# A helical minibinder on the sheet of S-adenosylmethionine decarboxylase

An exposed β-sheet poses an awkward problem in recognition: a partner must cover nonpolar side chains while accommodating the polar groups scattered among them. The site on bacterial S-adenosylmethionine decarboxylase proenzyme was of this kind, mixing aromatic and aliphatic residues with histidines, threonines and carboxylates. All structures and binding outcomes described here were computed, and none was measured.

Target sequence: MRSLGHQIVAEFYGCDKALLNDVAYIRNHMLEAAVKSGATIVTETFHHFSPHGVSGAVIIAESHLAIHTWPEYGYAAVDLFTCGDSVSAETGFNHLREALVAGHVSTMEVHRGQIDMMSVAEDKQPAMKLAMG

Starting binder, 73 residues: GSYFDALMKALDAVVKDPKLSDREIVMFLTDGFSLIDDPDELRYVYEKFKNYLSEEAREAIEELYEAFMKLLQ

Predicted complex (target, then binder):
């Protein structure tokens, strides 16, 4: 199956509230998570919202890793979007789980820009209909 | 409806929703940027919606926009 991208959406709960509000800490560990996952970093940006919250992204070759934090709830939303098998989402998210001291992480895998799904539905209509729900 | 048309309608609803905080708007726009693989479309989205944003949200979105443009260039 061919697709434009593969997204893993992760919800991090019970995180250390002070760390979620520390933009330099978040930046450093997002960069480290990208490297550990096998990604090649292109650029990055991170922004701190006053009085709390961080949004940012690490742009990796043909993809990205993004984070948005709500320190007041101990919550972070983290997305990894990749175009191949060389990047390990599990490795990256495990690093972040430890770095953010998350009590629980919930993940969901989403296949985006599924060219085969958009254009080949007639070739596999029964399976496509069941898979798309 | 194309993916782009549907995305534009969704983002329009987000930036105009008075119940959403700056952080929520930035998260949803970031998600929108991540779905765009055409630099002209990404520029159009950014230019269209930046004027609906608060100063702080606009600062964050400008930086994110420039980062995602580097991915597409």
């Amino acid at each position: 199956m061919r697709s434009l991208g593969h997204q893993i959406v992760a919800e991090f709960y019970g995180c250390d509230k002070a760390l979620l509000n520390d933009v330099a800490y978040i930046r450093n560990h997002m960069l480290e998570a990208a490297v550990k996952s096998g990604a090649t970093i292109v650029t990055e940006t991170f922004h701190h919202f006053s009085p709390h919250g961080v949004s940012g992204a690490v742009i990796i070759a043909e993809s990205h890793l993004a984070i948005h934090t709500w320190p007041e709830y101990g919550y972070a939303a983290v997305d990894l979007f990749t175009c191949g098998d060389s990047v390990s989402a599990e490795t990256g998210f495990n690093h972040l789980r430890e770095a953010l001291v998350a009590g629980h992480v919930s993940t969901m895998e989403v296949h985006r820009g599924q060219i085969d799904m958009m254009s080949v539905a007639e070739d596999k209509q029964p399976a496509m209909k069941l898979a798309m729900g | 409806g194309s993916y782009f048309d549907a995305l534009m309608k969704a983002l329009d609803a987000v930036v105009k929703d008075p119940k959403l905080s700056d952080r929520e708007i930035v998260m949803f726009l970031t998600d929108g940027f991540s779905l765009i693989d055409d630099p002209d479309e990404l520029r159009y989205v950014y230019e269209k919606f930046k004027n609906y944003l608060s100063e702080e949200a606009r600062e964050a979105i400008e930086e994110l926009y420039e980062a995602f443009m580097k991915l597409l260039q």

The binder met the site with two helices. On helix 2, R23 lay against target F49, H52 and W70, hydrogen-bonded to the H52 backbone and formed a salt bridge with E72, while binder D31 sat near another carboxylate, target D79. Helix 4 ran from target F49 past T45 to I59. Each mutant was made from the incumbent, the best design up to that point, and compared with it.

## F68N and K70P

With F68N and K70P, the binder was predicted to engage the target far less readily. F68 had covered target I59 and H64, and K70 had rested on target T43; the mutant had no reliable pose. Losing the ring or placing proline within helix 4 could each have been responsible.

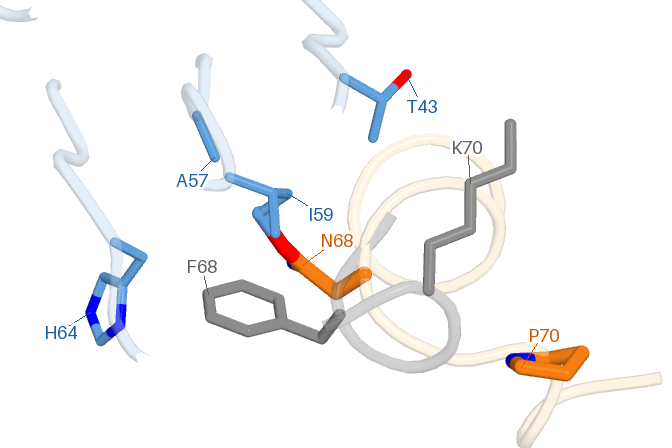
F68N and K70P near target T43, I59 and H64, with old side chains gray, new ones orange and target residues blue. Dashes in these pictures mark polar contacts in a single prediction; the description keeps to bonds found in a majority of the models.

## D22Y, E24R, A60V and A67V

The D22Y, E24R, A60V, A67V mutant was a much worse binder in the model. D22 had touched target F49, E24 had grazed W70, and the alanines had faced target H47 and I59. Branched valines may have crowded the interface, but no dependable pose emerged to show it.

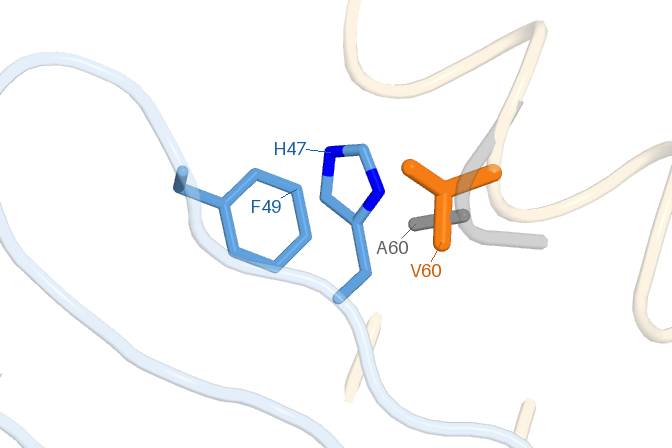
A60V beside target H47 and F49.

## F68W

Against the incumbent, F68W was predicted to leave a poorer binder. Tryptophan kept the contacts with target I59 and H64, but binder E63, L64 and A67 lost packing on target T45, G56 and I59, respectively. The larger ring probably propped helix 4 away from the sheet.

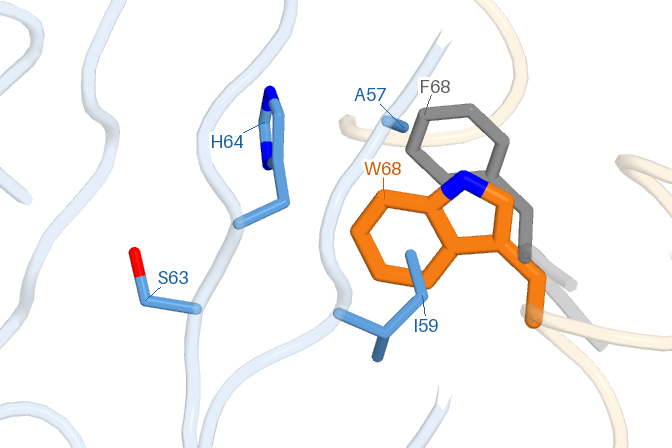
F68W among target A57, I59, S63 and H64.

## L64M

Here L64M kept predicted binding about steady. Leucine had covered target T45 and G56, and flexible methionine also reached S55 and A57. However, the pose shifted and binder E63 lost its packing on target T45, perhaps offsetting the wider reach. The incumbent stayed.

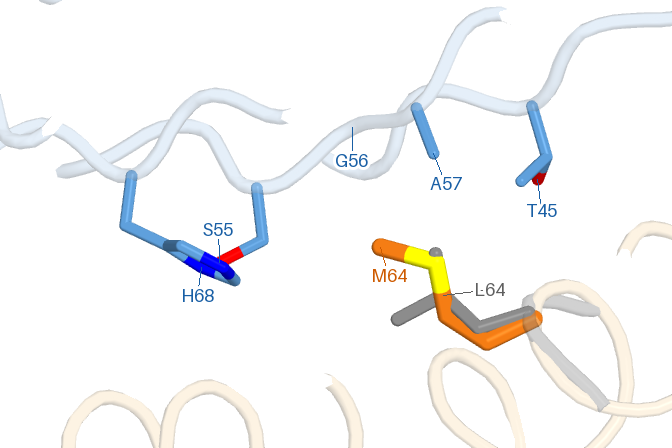
L64M with target T45, S55, G56 and A57.

## E63Q

Carrying E63Q, the binder was expected to bind much as before. Glutamine still lay on target T45 but lacked glutamate's hydrogen bond to it, while binder E59 gained contact with target H47. That bond was apparently dispensable, though the replacement was not retained.

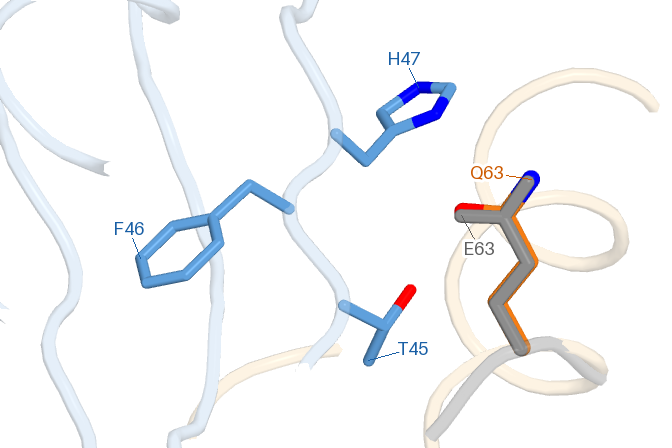
E63Q beside target T45, F46 and H47.

## E63G

The E63G mutant was a better predicted binder and became the incumbent. Glycine gave up the hydrogen bond and scarcely reached target T45, but binder A67 now settled against that threonine. Removing glutamate may have eased the helix's approach, or spared the cost of partly burying a carboxylate.

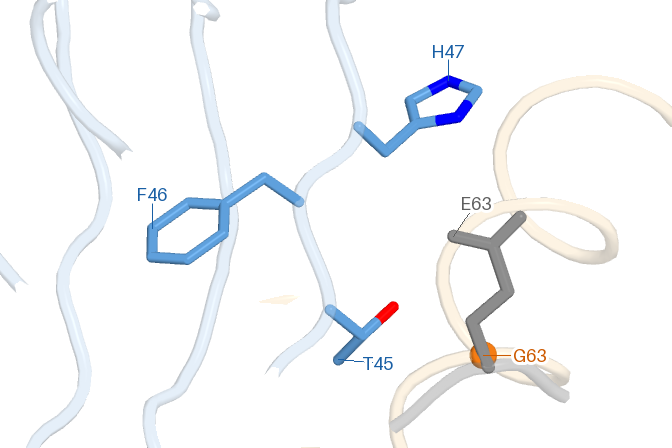
E63G beside target T45, F46 and H47.

## E56K and L71Y

Together, E56K and L71Y were predicted to leave a far poorer binder. Lysine kept the hydrogen bond to the target S50 backbone but lost glutamate's packing on F49. Tyrosine stayed on target I59, exchanging contact with S63 for packing and a backbone hydrogen bond at A61. The new bond evidently did not compensate, although neither replacement was isolated.

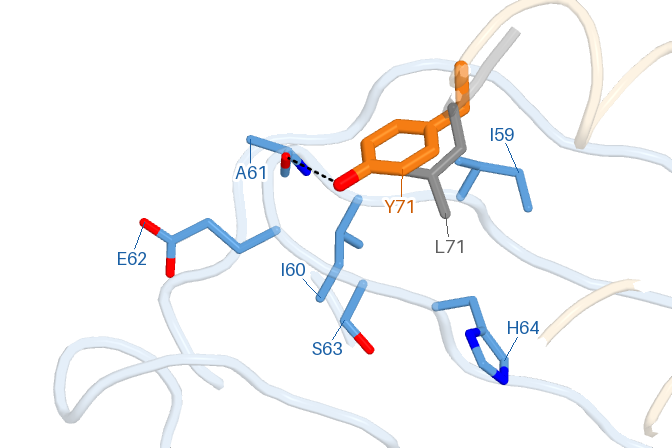
L71Y among target I59, A61 and S63.

## V26N, G32R, E56L and A67K

Here V26N, G32R, E56L and A67K sharply lowered computed binding, and no trustworthy pose remained. V26 and E56 had flanked target F49, A67 had fitted against target T45 and I59, and G32 had made no lasting contact. Polar groups at nonpolar contacts were plausible culprits.

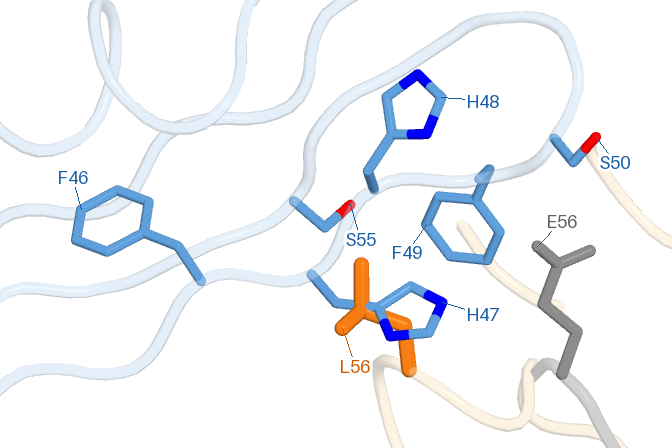
E56L near target H47, F49 and S50, with the mutant laid onto the earlier design's pose.

## V26S and T30L

With V26S and T30L, the modelled binder engaged the target far less readily. Serine still touched target F49, but offered less nonpolar surface than valine. Leucine added target A66 to threonine's contact with H68, while binder L64 lost target G56. Poorer cover of the ring, crowding at binder position 30, or both may have mattered.

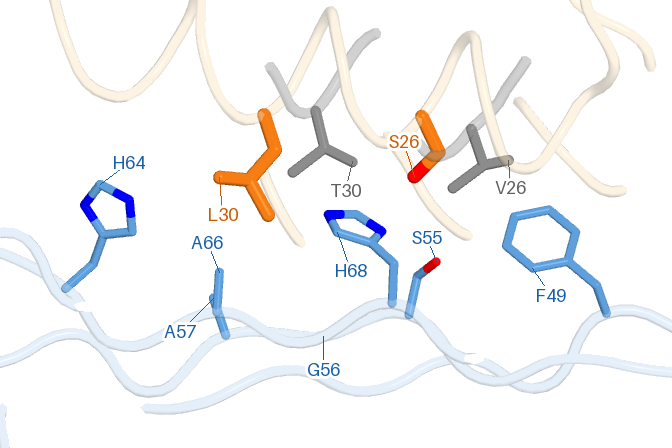
T30L and V26S near target F49, A66 and H68.

## R23L, E24K, A57R and F68E

The R23L, E24K, A57R, F68E mutant was a far worse predicted binder, with no credible pose. E24 and A57 had only brushed the target. Leucine, however, could not reproduce R23's salt bridge to target E72, and glutamate put charge where F68 had covered target I59, so two substantial interactions were probably disrupted at once.

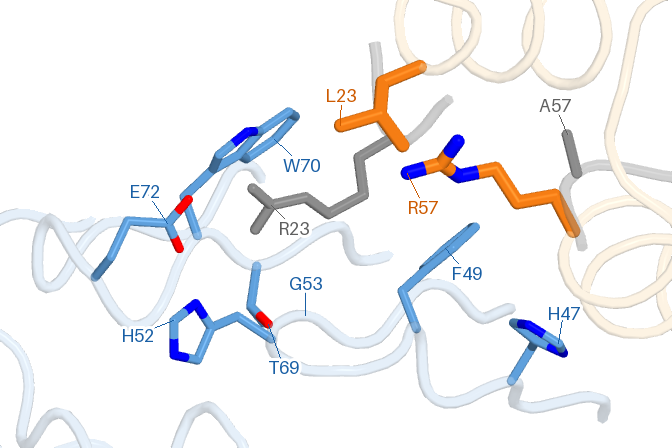
R23L and A57R near target F49, H52, W70 and E72, with the mutant laid onto the earlier design's pose.

## R23K, D31L, S34D and A67D

Against the incumbent, R23K, D31L, S34D and A67D were predicted to weaken binding greatly. Lysine preserved arginine's polar bonds but lost packing on target H52. L31 removed a like charge near target D79, yet D34 introduced another while bonding to target Q7 and H64. D67 hydrogen-bonded to target T45 but brought a carboxylate against I59. Poorly placed charges may have outweighed the added bonds.

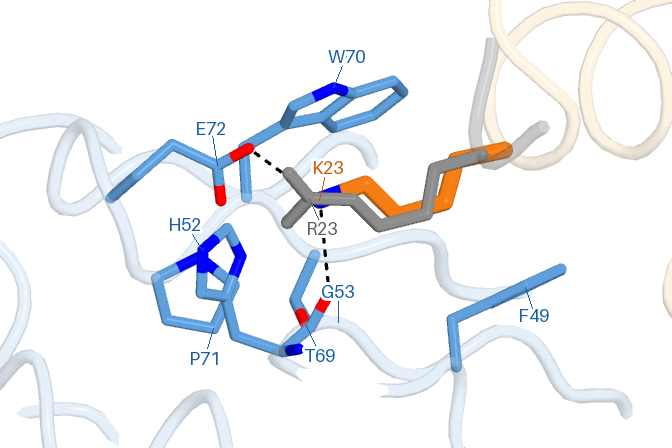
R23K among target F49, H52, W70 and E72.

## E24N

Here E24N lowered predicted binding. Both glutamate and asparagine merely grazed target W70, so the contacts did not explain the loss.

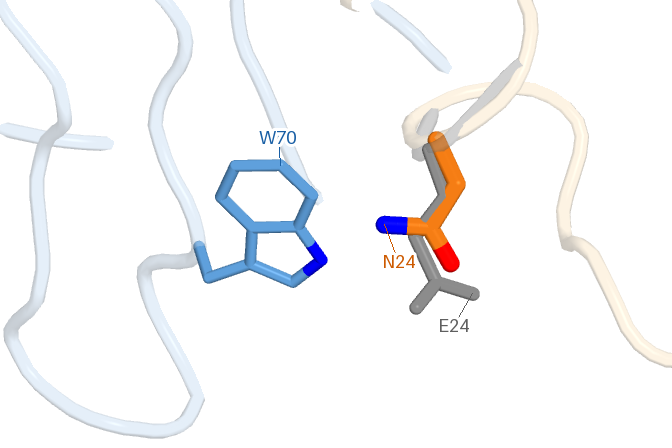
E24N beside target W70.

## Y44E and G63K

Carrying Y44E and G63K, the binder was predicted to bind more readily, and this mutant became the incumbent. Lysine packed on target T45, which glycine had hardly reached, while binder A60 and A67 lost target F49 and T45, respectively. Position 44, on helix 3, had no stable contact before or after. Lysine's methylenes may have suited the threonine, but the credit could not be divided.

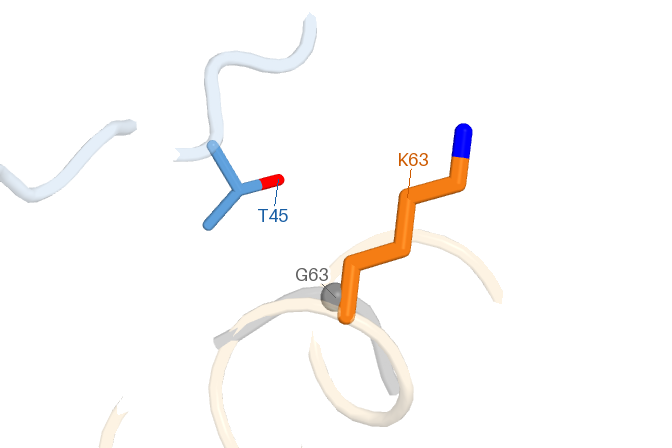
G63K beside target T45.

## Y3F

The Y3F mutant was a worse binder in the calculation. Neither ring at this helix 1 position made a persistent target contact, leaving the cost of removing the hydroxyl unexplained.

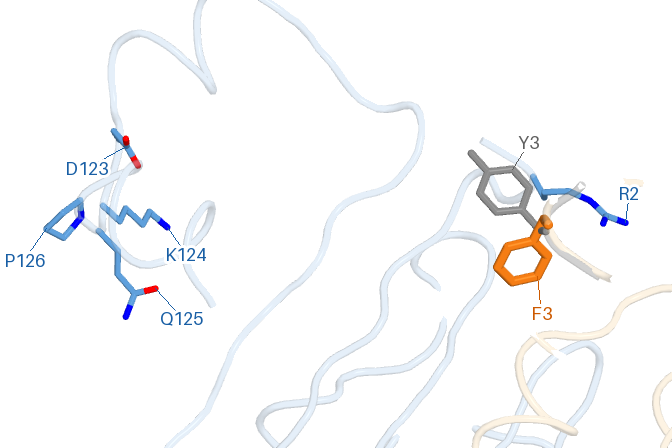
Y3F with target R2, D123, K124, Q125 and P126.

## K63F

Against the incumbent, K63F was predicted to leave a much poorer binder. Phenylalanine lay on target T45 as lysine had, but the pose moved and binder L35 met target R112. A rigid ring seemed harder to accommodate here than a flexible chain or no side chain.

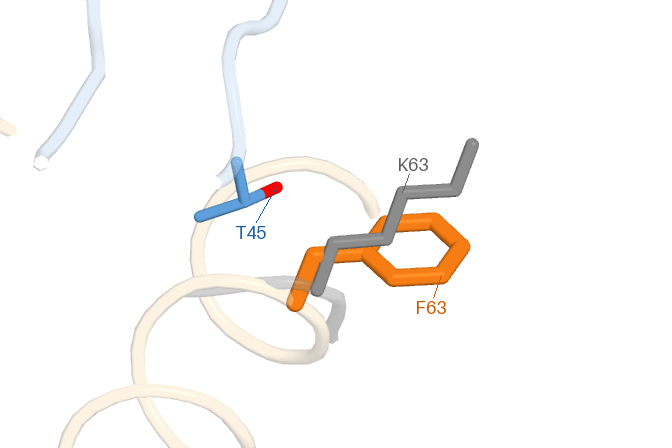
K63F beside target T45.

## L64F

Here L64F greatly lowered predicted binding. The ring extended leucine's contact with target T45 to S55, G56 and A57, while binder E59 and K63 lost target H47 and T45. Methionine had reached the same residues without penalty, which suggested that the ring's shape and rigidity were the difficulty.

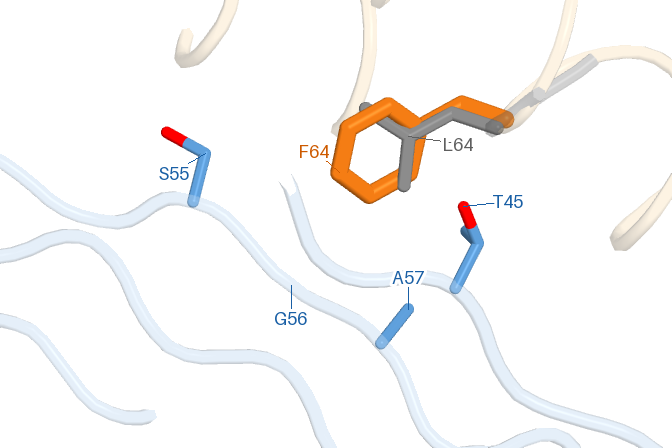
L64F with target T45, S55, G56 and A57.

## Y3E, M27A, E55P and L71Q

With Y3E, M27A, E55P and L71Q, expected binding was about unchanged, and the incumbent stayed. Alanine kept target H68 but lost W70. Glutamine remained on target I59, trading packing on E62 and S63 for hydrogen bonds to the I60 and S63 backbone. Binder positions 3 and 55 stayed out of steady contact. In the shifted pose, binder L7 and L35 reached target M117 and I115, so gains may have masked losses.

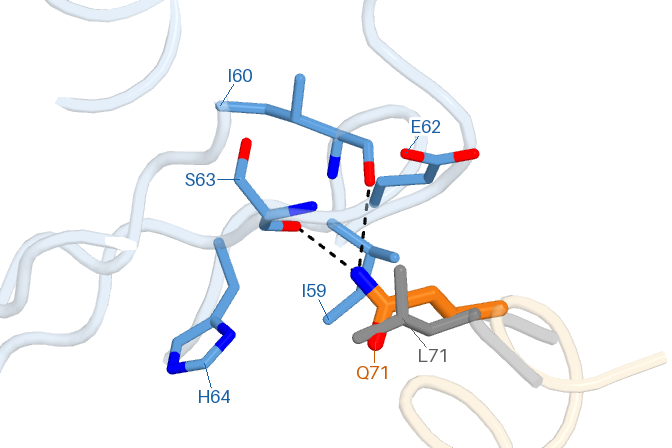
L71Q near target I59, I60, E62 and S63, with the old binder laid onto the new pose.

## M27Y, E56R, A67V and K70L

The M27Y, E56R, A67V, K70L mutant was a far worse predicted binder. Tyrosine added contact with target A77, valine added T43 and T45, and leucine stayed on T43. Arginine, though, lost glutamate's hydrogen bond to target H47 and its packing on H47 and F49, and binder F68 left target I59. Added bulk may have displaced more useful contacts.

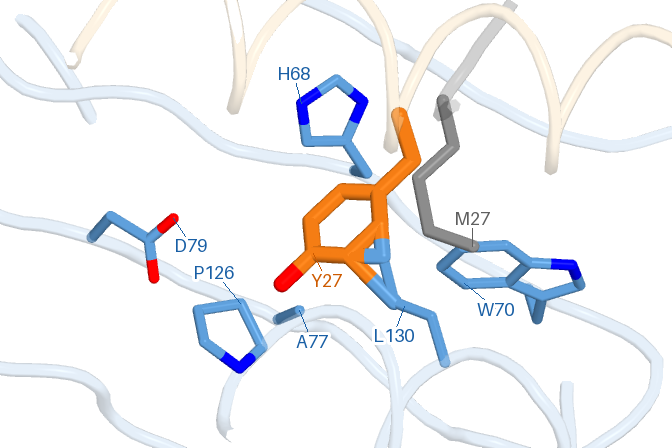
M27Y among target H68, W70 and A77.

## M27A, D31R, K63G and L64M

Together, M27A, D31R, K63G and L64M were predicted to leave a better binder, which became the incumbent. Arginine turned the like-charge pairing with target D79 into a salt bridge. Methionine spread from target T45 across S55, G56 and A57; glycine largely withdrew from T45, which binder A67 regained. A27 kept target H68 but released W70. The charge reversal was an attractive explanation, but was never tested alone.

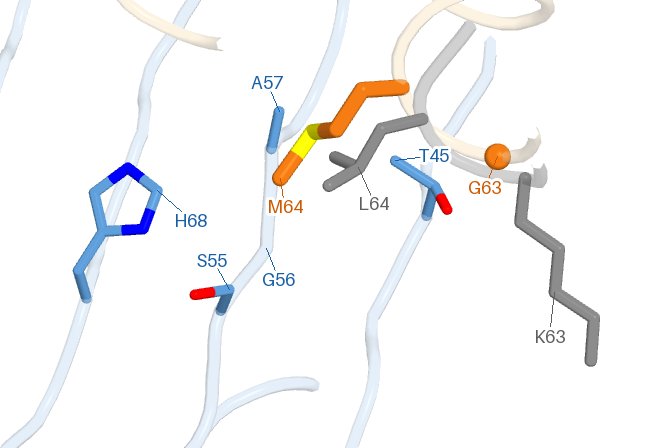
L64M and K63G with target T45, S55, G56 and A57.

## What the target asked of a binder

The best design overall carried M27A, D31R, Y44E, E63G and L64M. Its interface was modelled with confidence, and it was predicted to bind far better than the starting design.

Final sequence: GSYFDALMKALDAVVKDPKLSDREIVAFLTRGFSLIDDPDELREVYEKFKNYLSEEAREAIEGMYEAFMKLLQ

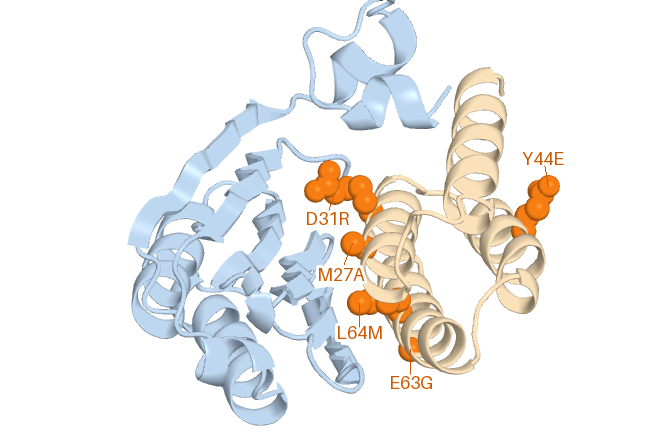
The final complex, with the target pale blue, the binder pale orange and side chains that differ from the start as orange spheres.

On binder helix 2, the predictions favored arginines at 23 and 31, opposite target E72 and D79, with valine at 26 against target F49 and compact residues at 27 and 30 over target H68. On helix 4 they favored glutamate at 56 by target H47, F49 and S50, alanines at 60 and 67, glycine or lysine at 63, and leucine or methionine at 64. Binder F68 and L71 covered target I59, and K70 rested on target T43. Several of these preferences rested only on combined replacements.

The clearest things to avoid were aromatic rings at binder positions 63 and 64 and a larger ring at 68. Mutants with a charge at 67 or 68, or with E56 replaced, also fared badly, though always alongside other changes. Even peripheral Y3 and E24 were not freely exchangeable. Overall, the predictions favored complementary charges and side chains that let both helices lie close to the sheet, and extra contacts alone did not ensure an improvement.